Engineer: An aspartate sits between two isoleucines, a lone charge in a greasy stretch of strand. It belongs to our target, bacterial holo-[acyl-carrier-protein] synthase.

The target sequence is: MIVGIGIDITEIDRIAKGWGRFGDRFARRILHPHEVVRMPAANPVAFLAGRFAVKEAAVKALGTGFSGGIGPRDIEVGVAPAGAPQLVLHGKAAARMEALGATRTHVSLTHGRDTAAAVVILES

The starting 65-residue minibinder is: SGNIVEIDESPDGSISVFGRINMKNSVAVLEFLINAIEKSDLPEDKKEIIKALLRDVIELVKAAQ

Co-folded model of the target and the binder:
Amino acid sequence: MIVGIGIDITEIDRIAKGWGRFGDRFARRILHPHEVVRMPAANPVAFLAGRFAVKEAAVKALGTGFSGGIGPRDIEVGVAPAGAPQLVLHGKAAARMEALGATRTHVSLTHGRDTAAAVVILES
Amino acid sequence: SGNIVEIDESPDGSISVFGRINMKNSVAVLEFLINAIEKSDLPEDKKEIIKALLRDVIELVKAAQ
């Protein structure tokens, strides 16, 4: 049973501006430490845009947004063995997922030329 | 009481989809959502992106069943 759905489309140019101005500081505001170590040297903006879109979709699926002590770093976007994106929730985000009765997450992510888009669903 | 889907586009172009869908079947919920996206006031390019993502998730849900 689906207990939460979130969808986000992020303009890549928005991410490019933040990265261009703040570099690593911008990335560390968005990324969990485990994600920072995986950021590619080539095309970091596309990586950041994809991660941001998933994180936004995830907190929409939780029904919270980035509020109540839930920030972008509490939504870790990992990689499953097949290379697909996988959510790992931390802190109050994990507590909220548990409160919803969700035991499974599904993530789909795509890049267009100008956008990154993601869907997150939470299942019980 | 009933199926409710709200679609919000924020000023920065991000899109939020919220809802209470009173259906037990996860695939049926995702198919209902695809139809709601199609009927929405969203720009057509954003509709196509979201529908493609929802179709991908339908396949993930089916594989997990």
């Amino acid at each position: 049973m689906i207990v939460g759905i979130g969808i986000d489309i992020t303009e890549i140019d928005r991410i490019a501006k933040g990265w261009g101005r703040f570099g690593d500081r911008f990335a560390r505001r968005i990324l969990h430490p485990h994600e920072v170590v995986r950021m590619p040297a080539a095309n970091p903006v596309a990586f950041l845009a994809g991660r941001f879109a998933v994180k936004e979709a995830a907190v929409k699926a939780l029904g919270t947004g980035f509020s109540g002590g839930i920030g972008p770093r509490d939504i870790e976007v990992g990689v499953a063995p097949a290379g697909a994106p996988q959510l790992v929730l931390h802190g109050k985000a994990a507590a909220r997922m548990e409160a919803l009765g969700a035991t499974r997450t599904h993530v789909s992510l795509t890049h267009g030329r100008d956008t990154a888009a993601a869907v997150v669903i939470l299942e019980s | 009481s009933g199926n409710i889907v709200e679609i919000d586009e924020s000023p920065d172009g991000s899109i939020s989809v919220f809802g209470r869908i009173n259906m037990k079947n996860s695939v049926a919920v995702l198919e209902f959502l695809i139809n709601a996206i199609e009927k929405s006031d969203l720009p057509e390019d954003k509709k196509e992106i979201i529908k493609a993502l929802l179709r991908d998730v339908i396949e993930l849900v089916k594989a997990a069943q």

Analyst: Every structure and every effect on binding here is computed, not measured.

Engineer: Does glutamine in place of Val29, in the binder's first helix, make it a weaker binder?

Analyst: Far stronger, in fact, by prediction. Valine only rests against target Ile2. Glutamine keeps that contact, reaches target Met1 and hydrogen-bonds to the Ile2 backbone, so its amide probably helps secure the start of the target chain. This becomes the running best.

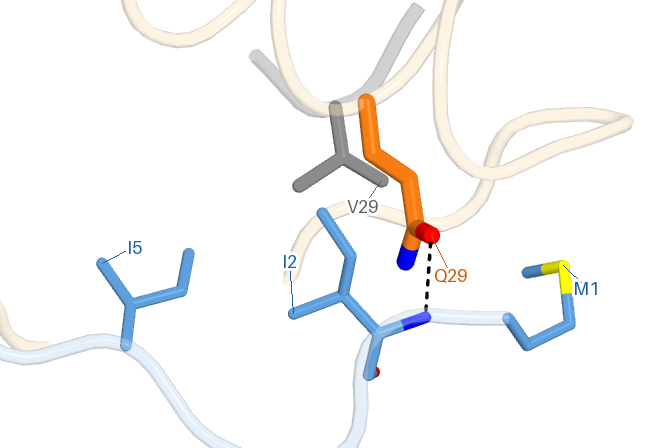
Glutamine in place of binder Val29 beside target Met1, Ile2 and Ile5, with the old side chain gray, the new one orange and target residues blue. These views use one predicted model apiece and draw its polar contacts as dashes; only those that persist from model to model count as bonds in the text.

Engineer: How does threonine in place of that new Gln29 affect recognition?

Analyst: Predicted recognition suffers. Threonine still touches target Ile2 but loses the backbone hydrogen bond and the contact with target Met1. Though polar, it seems too short to reach. Glutamine stays.

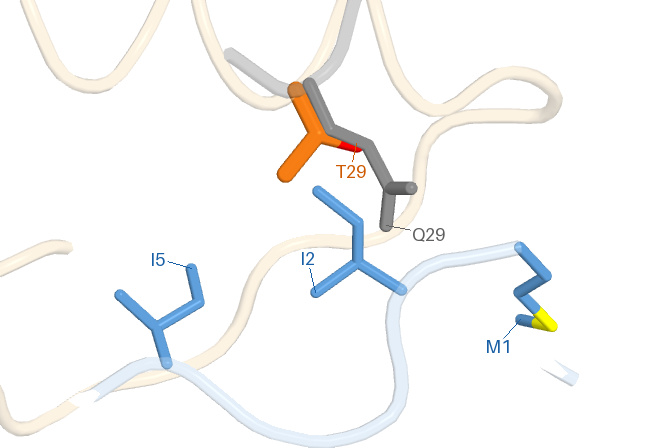
Threonine in place of binder Gln29, with target Met1, Ile2 and Ile5.

Engineer: What would you anticipate from isoleucine in place of Leu53, in the binder's second helix?

Analyst: A large decline in predicted binding. Leucine spans two target strands, covering Ser108 to Thr110 and Ala117 to Val119. Isoleucine loses target Ser108 and Leu109, and binder Leu54 and Leu60 lose contacts too. Branching nearer the backbone apparently fits this patch poorly, so leucine stays.

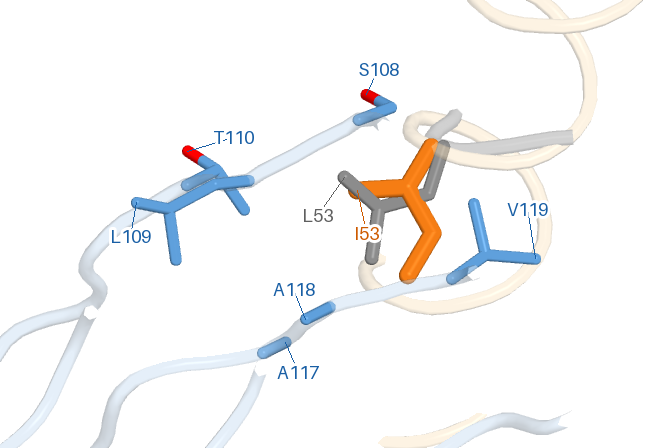
Isoleucine in place of binder Leu53, with target Ser108 to Thr110 and Ala117 to Val119.

Engineer: Next door, is tyrosine in place of Leu54 an upgrade or a downgrade?

Analyst: A large predicted downgrade, so it is dropped. Tyrosine keeps leucine's contact with target Val119 and adds target Ile5, but binder Leu60 leaves target His106. The bulky ring may disturb how the helix sits.

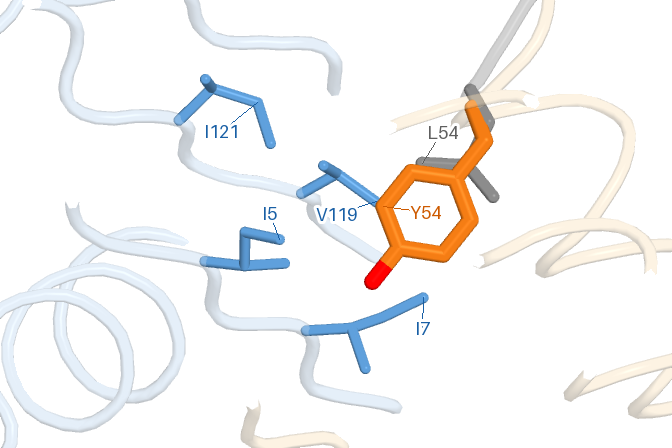
Tyrosine in place of binder Leu54, with target Ile5, Ile7, Val119 and Ile121.

Engineer: Does alanine in place of Gly19, in the binder's second strand, weaken binding?

Analyst: No, it is predicted to strengthen it. Glycine has no lasting contact, whereas alanine meets target Ile5. Binder Ile15 and Val17 gain backbone hydrogen bonds with target Ile9 and Ile7, and binder Ser16 bonds to target Asp8, while bonds to target Lys60 go. Less flexible than glycine, alanine may steady the pairing of the two strands. This is the new running best.

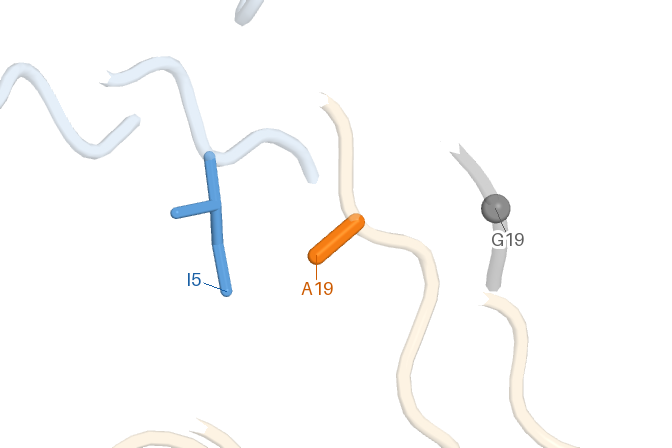
Alanine in place of binder Gly19 near target Ile5, with the old binder laid onto the new pose.

Engineer: What happens to recognition with valine in place of Arg20 on that strand, plus phenylalanine in place of Gln29 and tyrosine in place of Leu33 in the first helix?

Analyst: It suffers greatly in the prediction. The hydrogen bonds from arginine and glutamine to the backbone of target Val3 and Ile2 vanish. Both new rings lie against target Ile5, which binder Ala19 no longer reaches. Lost bonds or crowding could be responsible, but no single mutation can be blamed, and none is kept.

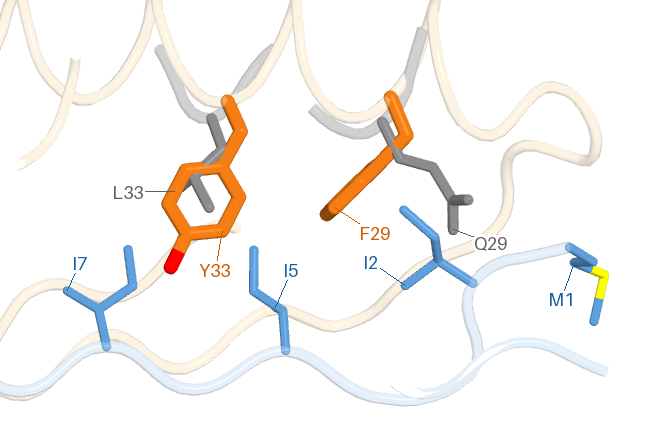
Phenylalanine in place of binder Gln29 and tyrosine in place of Leu33, with target Met1, Ile2, Ile5 and Ile7.

Engineer: What would you expect from isoleucine in place of Val61, late in the binder's second helix?

Analyst: A decline in modelled binding. Valine touches target His106 and Glu123. Isoleucine keeps only the histidine, and binder Leu60 loses its own contact there. There may be little room for the extra carbon, and valine stays.

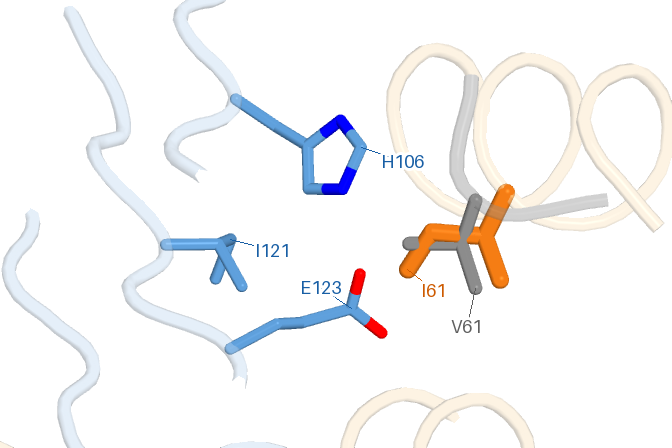
Isoleucine in place of binder Val61, with target His106, Ile121 and Glu123.

Engineer: Is valine in place of Ile15, in the binder's second strand, an upgrade or a downgrade?

Analyst: Neither; the prediction is a sideways move. Both residues lean on target Ile9 and pair with its backbone, which suggests that either branched side chain serves. The running best keeps isoleucine.

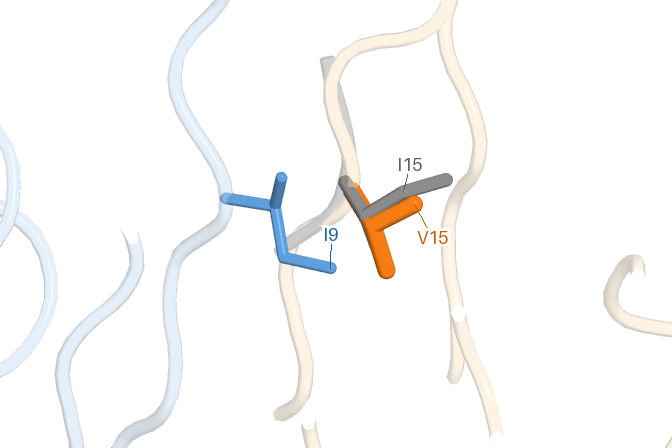
Valine in place of binder Ile15, beside target Ile9.

Engineer: Is the binder weaker with tyrosine in place of Asp12 in a loop, valine in place of Leu53 and methionine in place of Leu54?

Analyst: Yes, far weaker as modelled, and the variant is dropped. Binder position 12 only grazes the target either way. Valine loses target Ala118, and methionine keeps target Ile7 but loses Val119. Poorer helix packing is plausible, despite new contacts from binder Ile49, but the mutations' effects cannot be separated.

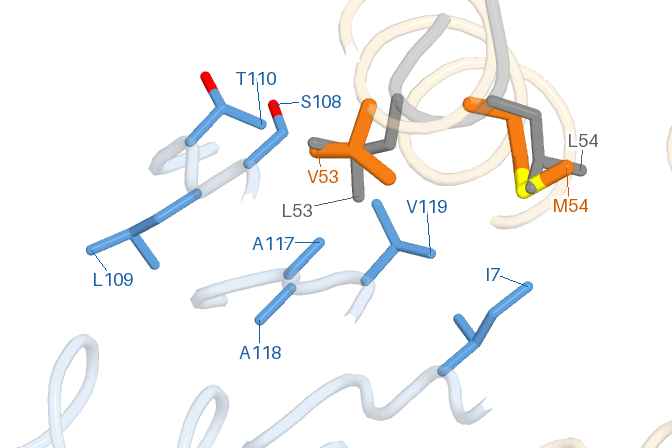
Valine in place of binder Leu53 and methionine in place of Leu54, with target Ile7, Ser108 to Thr110 and Ala117 to Val119.

Engineer: How does recognition respond to asparagine in place of both Ser14 in the binder's second strand and Ile21 in a loop, with histidine in place of Leu30 in its first helix?

Analyst: It is predicted to suffer badly, so none is kept. No reliable bound arrangement emerges, leaving no new contacts to read. Binder Ser14 and Ile21 only skim the target beforehand, while Leu30 nestles against target Ile2 and Ile121. A polar ring there could be costly, though this variant does not isolate it.

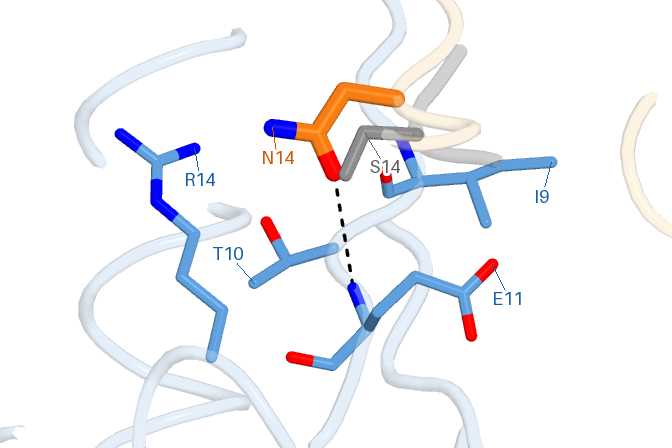
Asparagine in place of binder Ser14, with target Ile9, Thr10, Glu11 and Arg14.

Engineer: What do you anticipate from valine in place of Leu30, phenylalanine in place of Leu53 and lysine in place of Leu54, across the binder's helices?

Analyst: A steep predicted decline, again with no dependable placement of the binder. These leucines cover a greasy target surface including Ile2, Ile7, Val119 and Ile121. Shrinking one, enlarging another and charging the third probably spoils that fit, in unknown shares. The leucines stay.

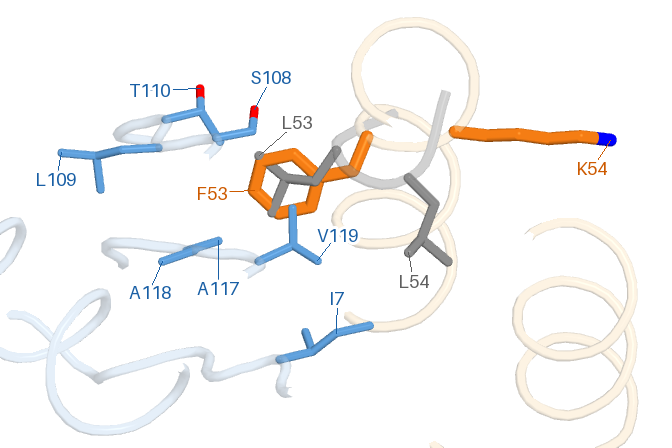
Phenylalanine in place of binder Leu53 and lysine in place of Leu54, with target Ile7, Ser108 to Thr110 and Ala117 to Val119.

Engineer: Is glycine in place of Val57, in the binder's second helix, a step up or down?

Analyst: A step up in predicted binding, and the new running best. Valine presses on target Val119 and Ile121, whereas glycine hardly reaches the latter. Meanwhile binder Ala19 gains a backbone hydrogen bond with target Ile5, and binder Asp56 settles against target Ser108. Glycine usually destabilises a helix, but removing bulk here may let the binder seat better.

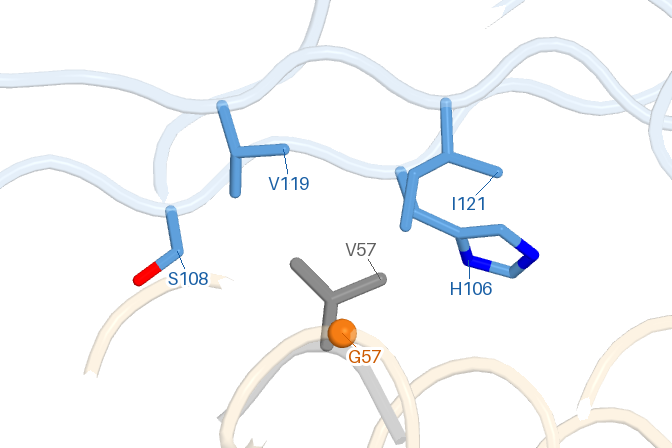
Glycine in place of binder Val57, with target His106, Ser108, Val119 and Ile121.

Engineer: Does valine in place of Ser16, in the binder's second strand, make a weaker binder?

Analyst: Yes, weaker by prediction. Both touch target Lys60, but valine has no hydroxyl to hydrogen-bond with target Asp8, and the backbone bond from binder Ala19 to target Ile5 also goes. This charged spot seems to prefer a polar partner, so serine stays.

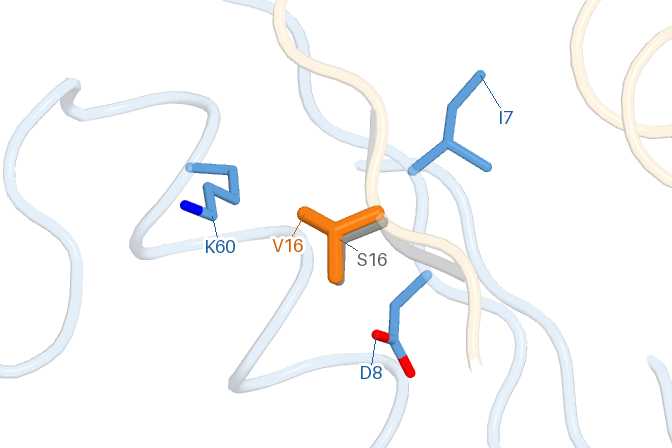
Valine in place of binder Ser16, with target Ile7, Asp8 and Lys60.

Engineer: How is recognition affected by arginine in place of Ser10 in the binder's first strand, together with valine in place of Ile15 and serine in place of Leu33?

Analyst: Predicted recognition improves, and all three join the running best. Arginine forms a salt bridge with target Asp8, where serine has no consistent contact. Valine keeps the backbone pairing with target Ile9 and rests against it. Binder position 33 nearly lets go of target Ile5, which binder Leu30 picks up. The salt bridge is a tempting explanation, since valine alone looks neutral in the earlier variant, but the credit belongs to the set.

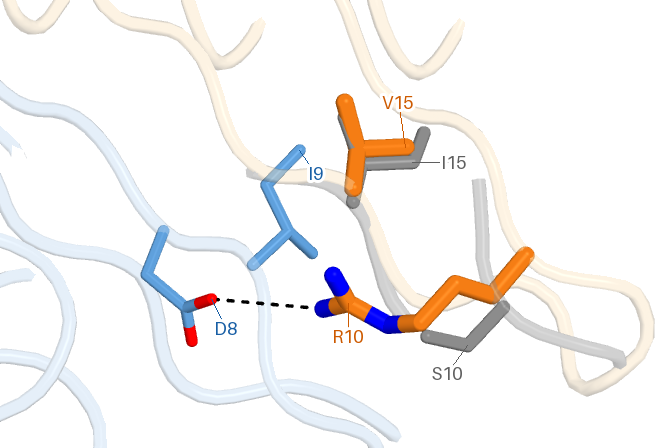
Arginine in place of binder Ser10 and valine in place of Ile15, with target Asp8 and Ile9.

Engineer: What outcome would you expect for tryptophan in place of Lys46, in the binder's second helix?

Analyst: A decline in computed binding. Both touch target Ile9, but tryptophan cannot make lysine's salt bridge with target Glu11, and binder Ser16 loses its bond to target Asp8. Charge appears more useful than bulk here, and lysine stays.

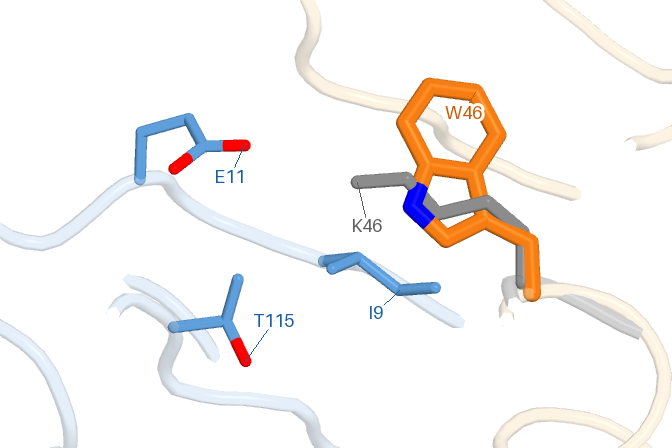
Tryptophan in place of binder Lys46, with target Ile9, Glu11 and Thr115.

Engineer: One turn along that helix, is glutamate in place of Ile50 an upgrade or a downgrade?

Analyst: A large predicted downgrade. Glutamate lies against target Ile7 and Ile9 just as isoleucine does, but it brings a charge to a hydrophobic surface, probably giving up water without compensation. Isoleucine stays.

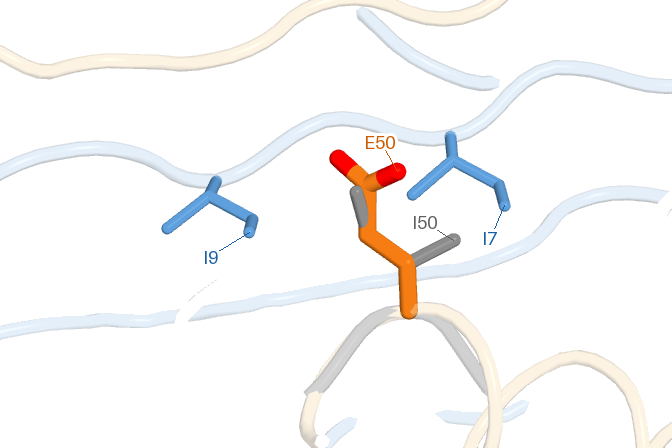
Glutamate in place of binder Ile50, with target Ile7 and Ile9.

Engineer: Does phenylalanine in place of binder Leu30 weaken binding?

Analyst: Yes, greatly, as modelled, so leucine stays. The ring meets the same target residues, Ile2, Ile5 and Ile121, but binder Ser26 loses its hydrogen bonds to target Glu123 and the backbone of Met1 and Ile2. The larger side chain may prise that end of the helix away, outweighing packing gained elsewhere.

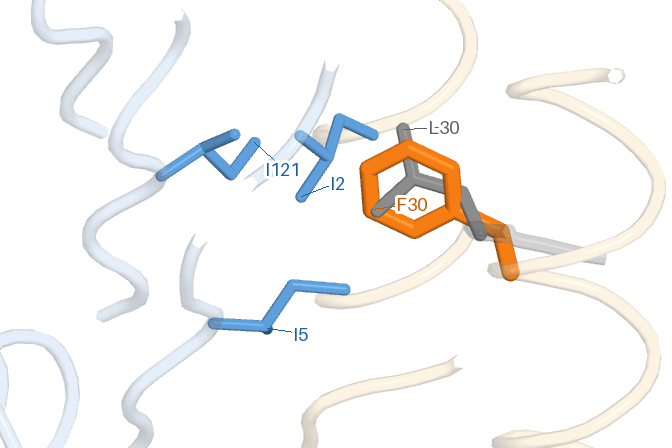
Phenylalanine in place of binder Leu30, with target Ile2, Ile5 and Ile121.

Engineer: Which design is best overall?

Analyst: The binder carrying Arg10, Val15, Ala19, Gln29, Ser33 and Gly57. It is predicted to bind far better than the start, with a confidently modelled interface.

Its sequence is: SGNIVEIDERPDGSVSVFARINMKNSVAQLEFSINAIEKSDLPEDKKEIIKALLRDGIELVKAAQ

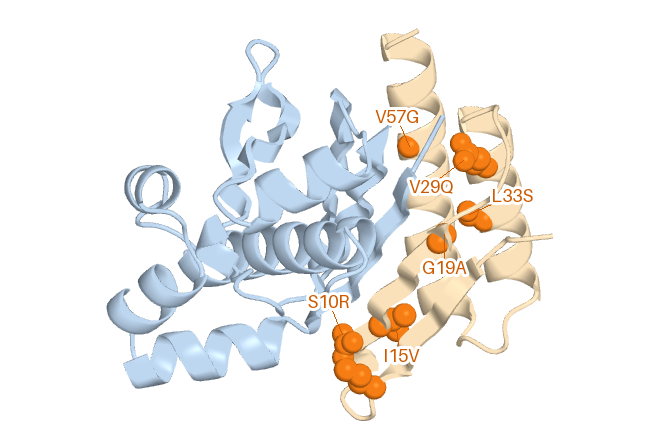
The whole final complex, with the target pale blue, the binder pale orange and side chains that differ from the start as orange spheres.

Engineer: So what does this target want from a binder?

Analyst: The predictions favor a strand that pairs with target Ile5, Ile7 and Ile9 through compact hydrophobic residues, here binder Ala19, Val17 and Val15. Beside it, binder Leu30, Ile50, Leu53 and Leu54 cover the greasy sheet with closely fitted aliphatic side chains, while glycine is favored over valine at 57 and valine over isoleucine at 61.

Around that core they favor matched polar partners: binder Ser26 and a long Gln29 for the backbone at the target's N-terminus, binder Ser16 and probably Arg10 for target Asp8, and binder Lys46 for target Glu11. They argue against aromatic rings at binder positions 30 and 54, branching near the backbone at 53, a negative charge at 50, and trading those hydrogen bonds or salt bridges for hydrophobic bulk.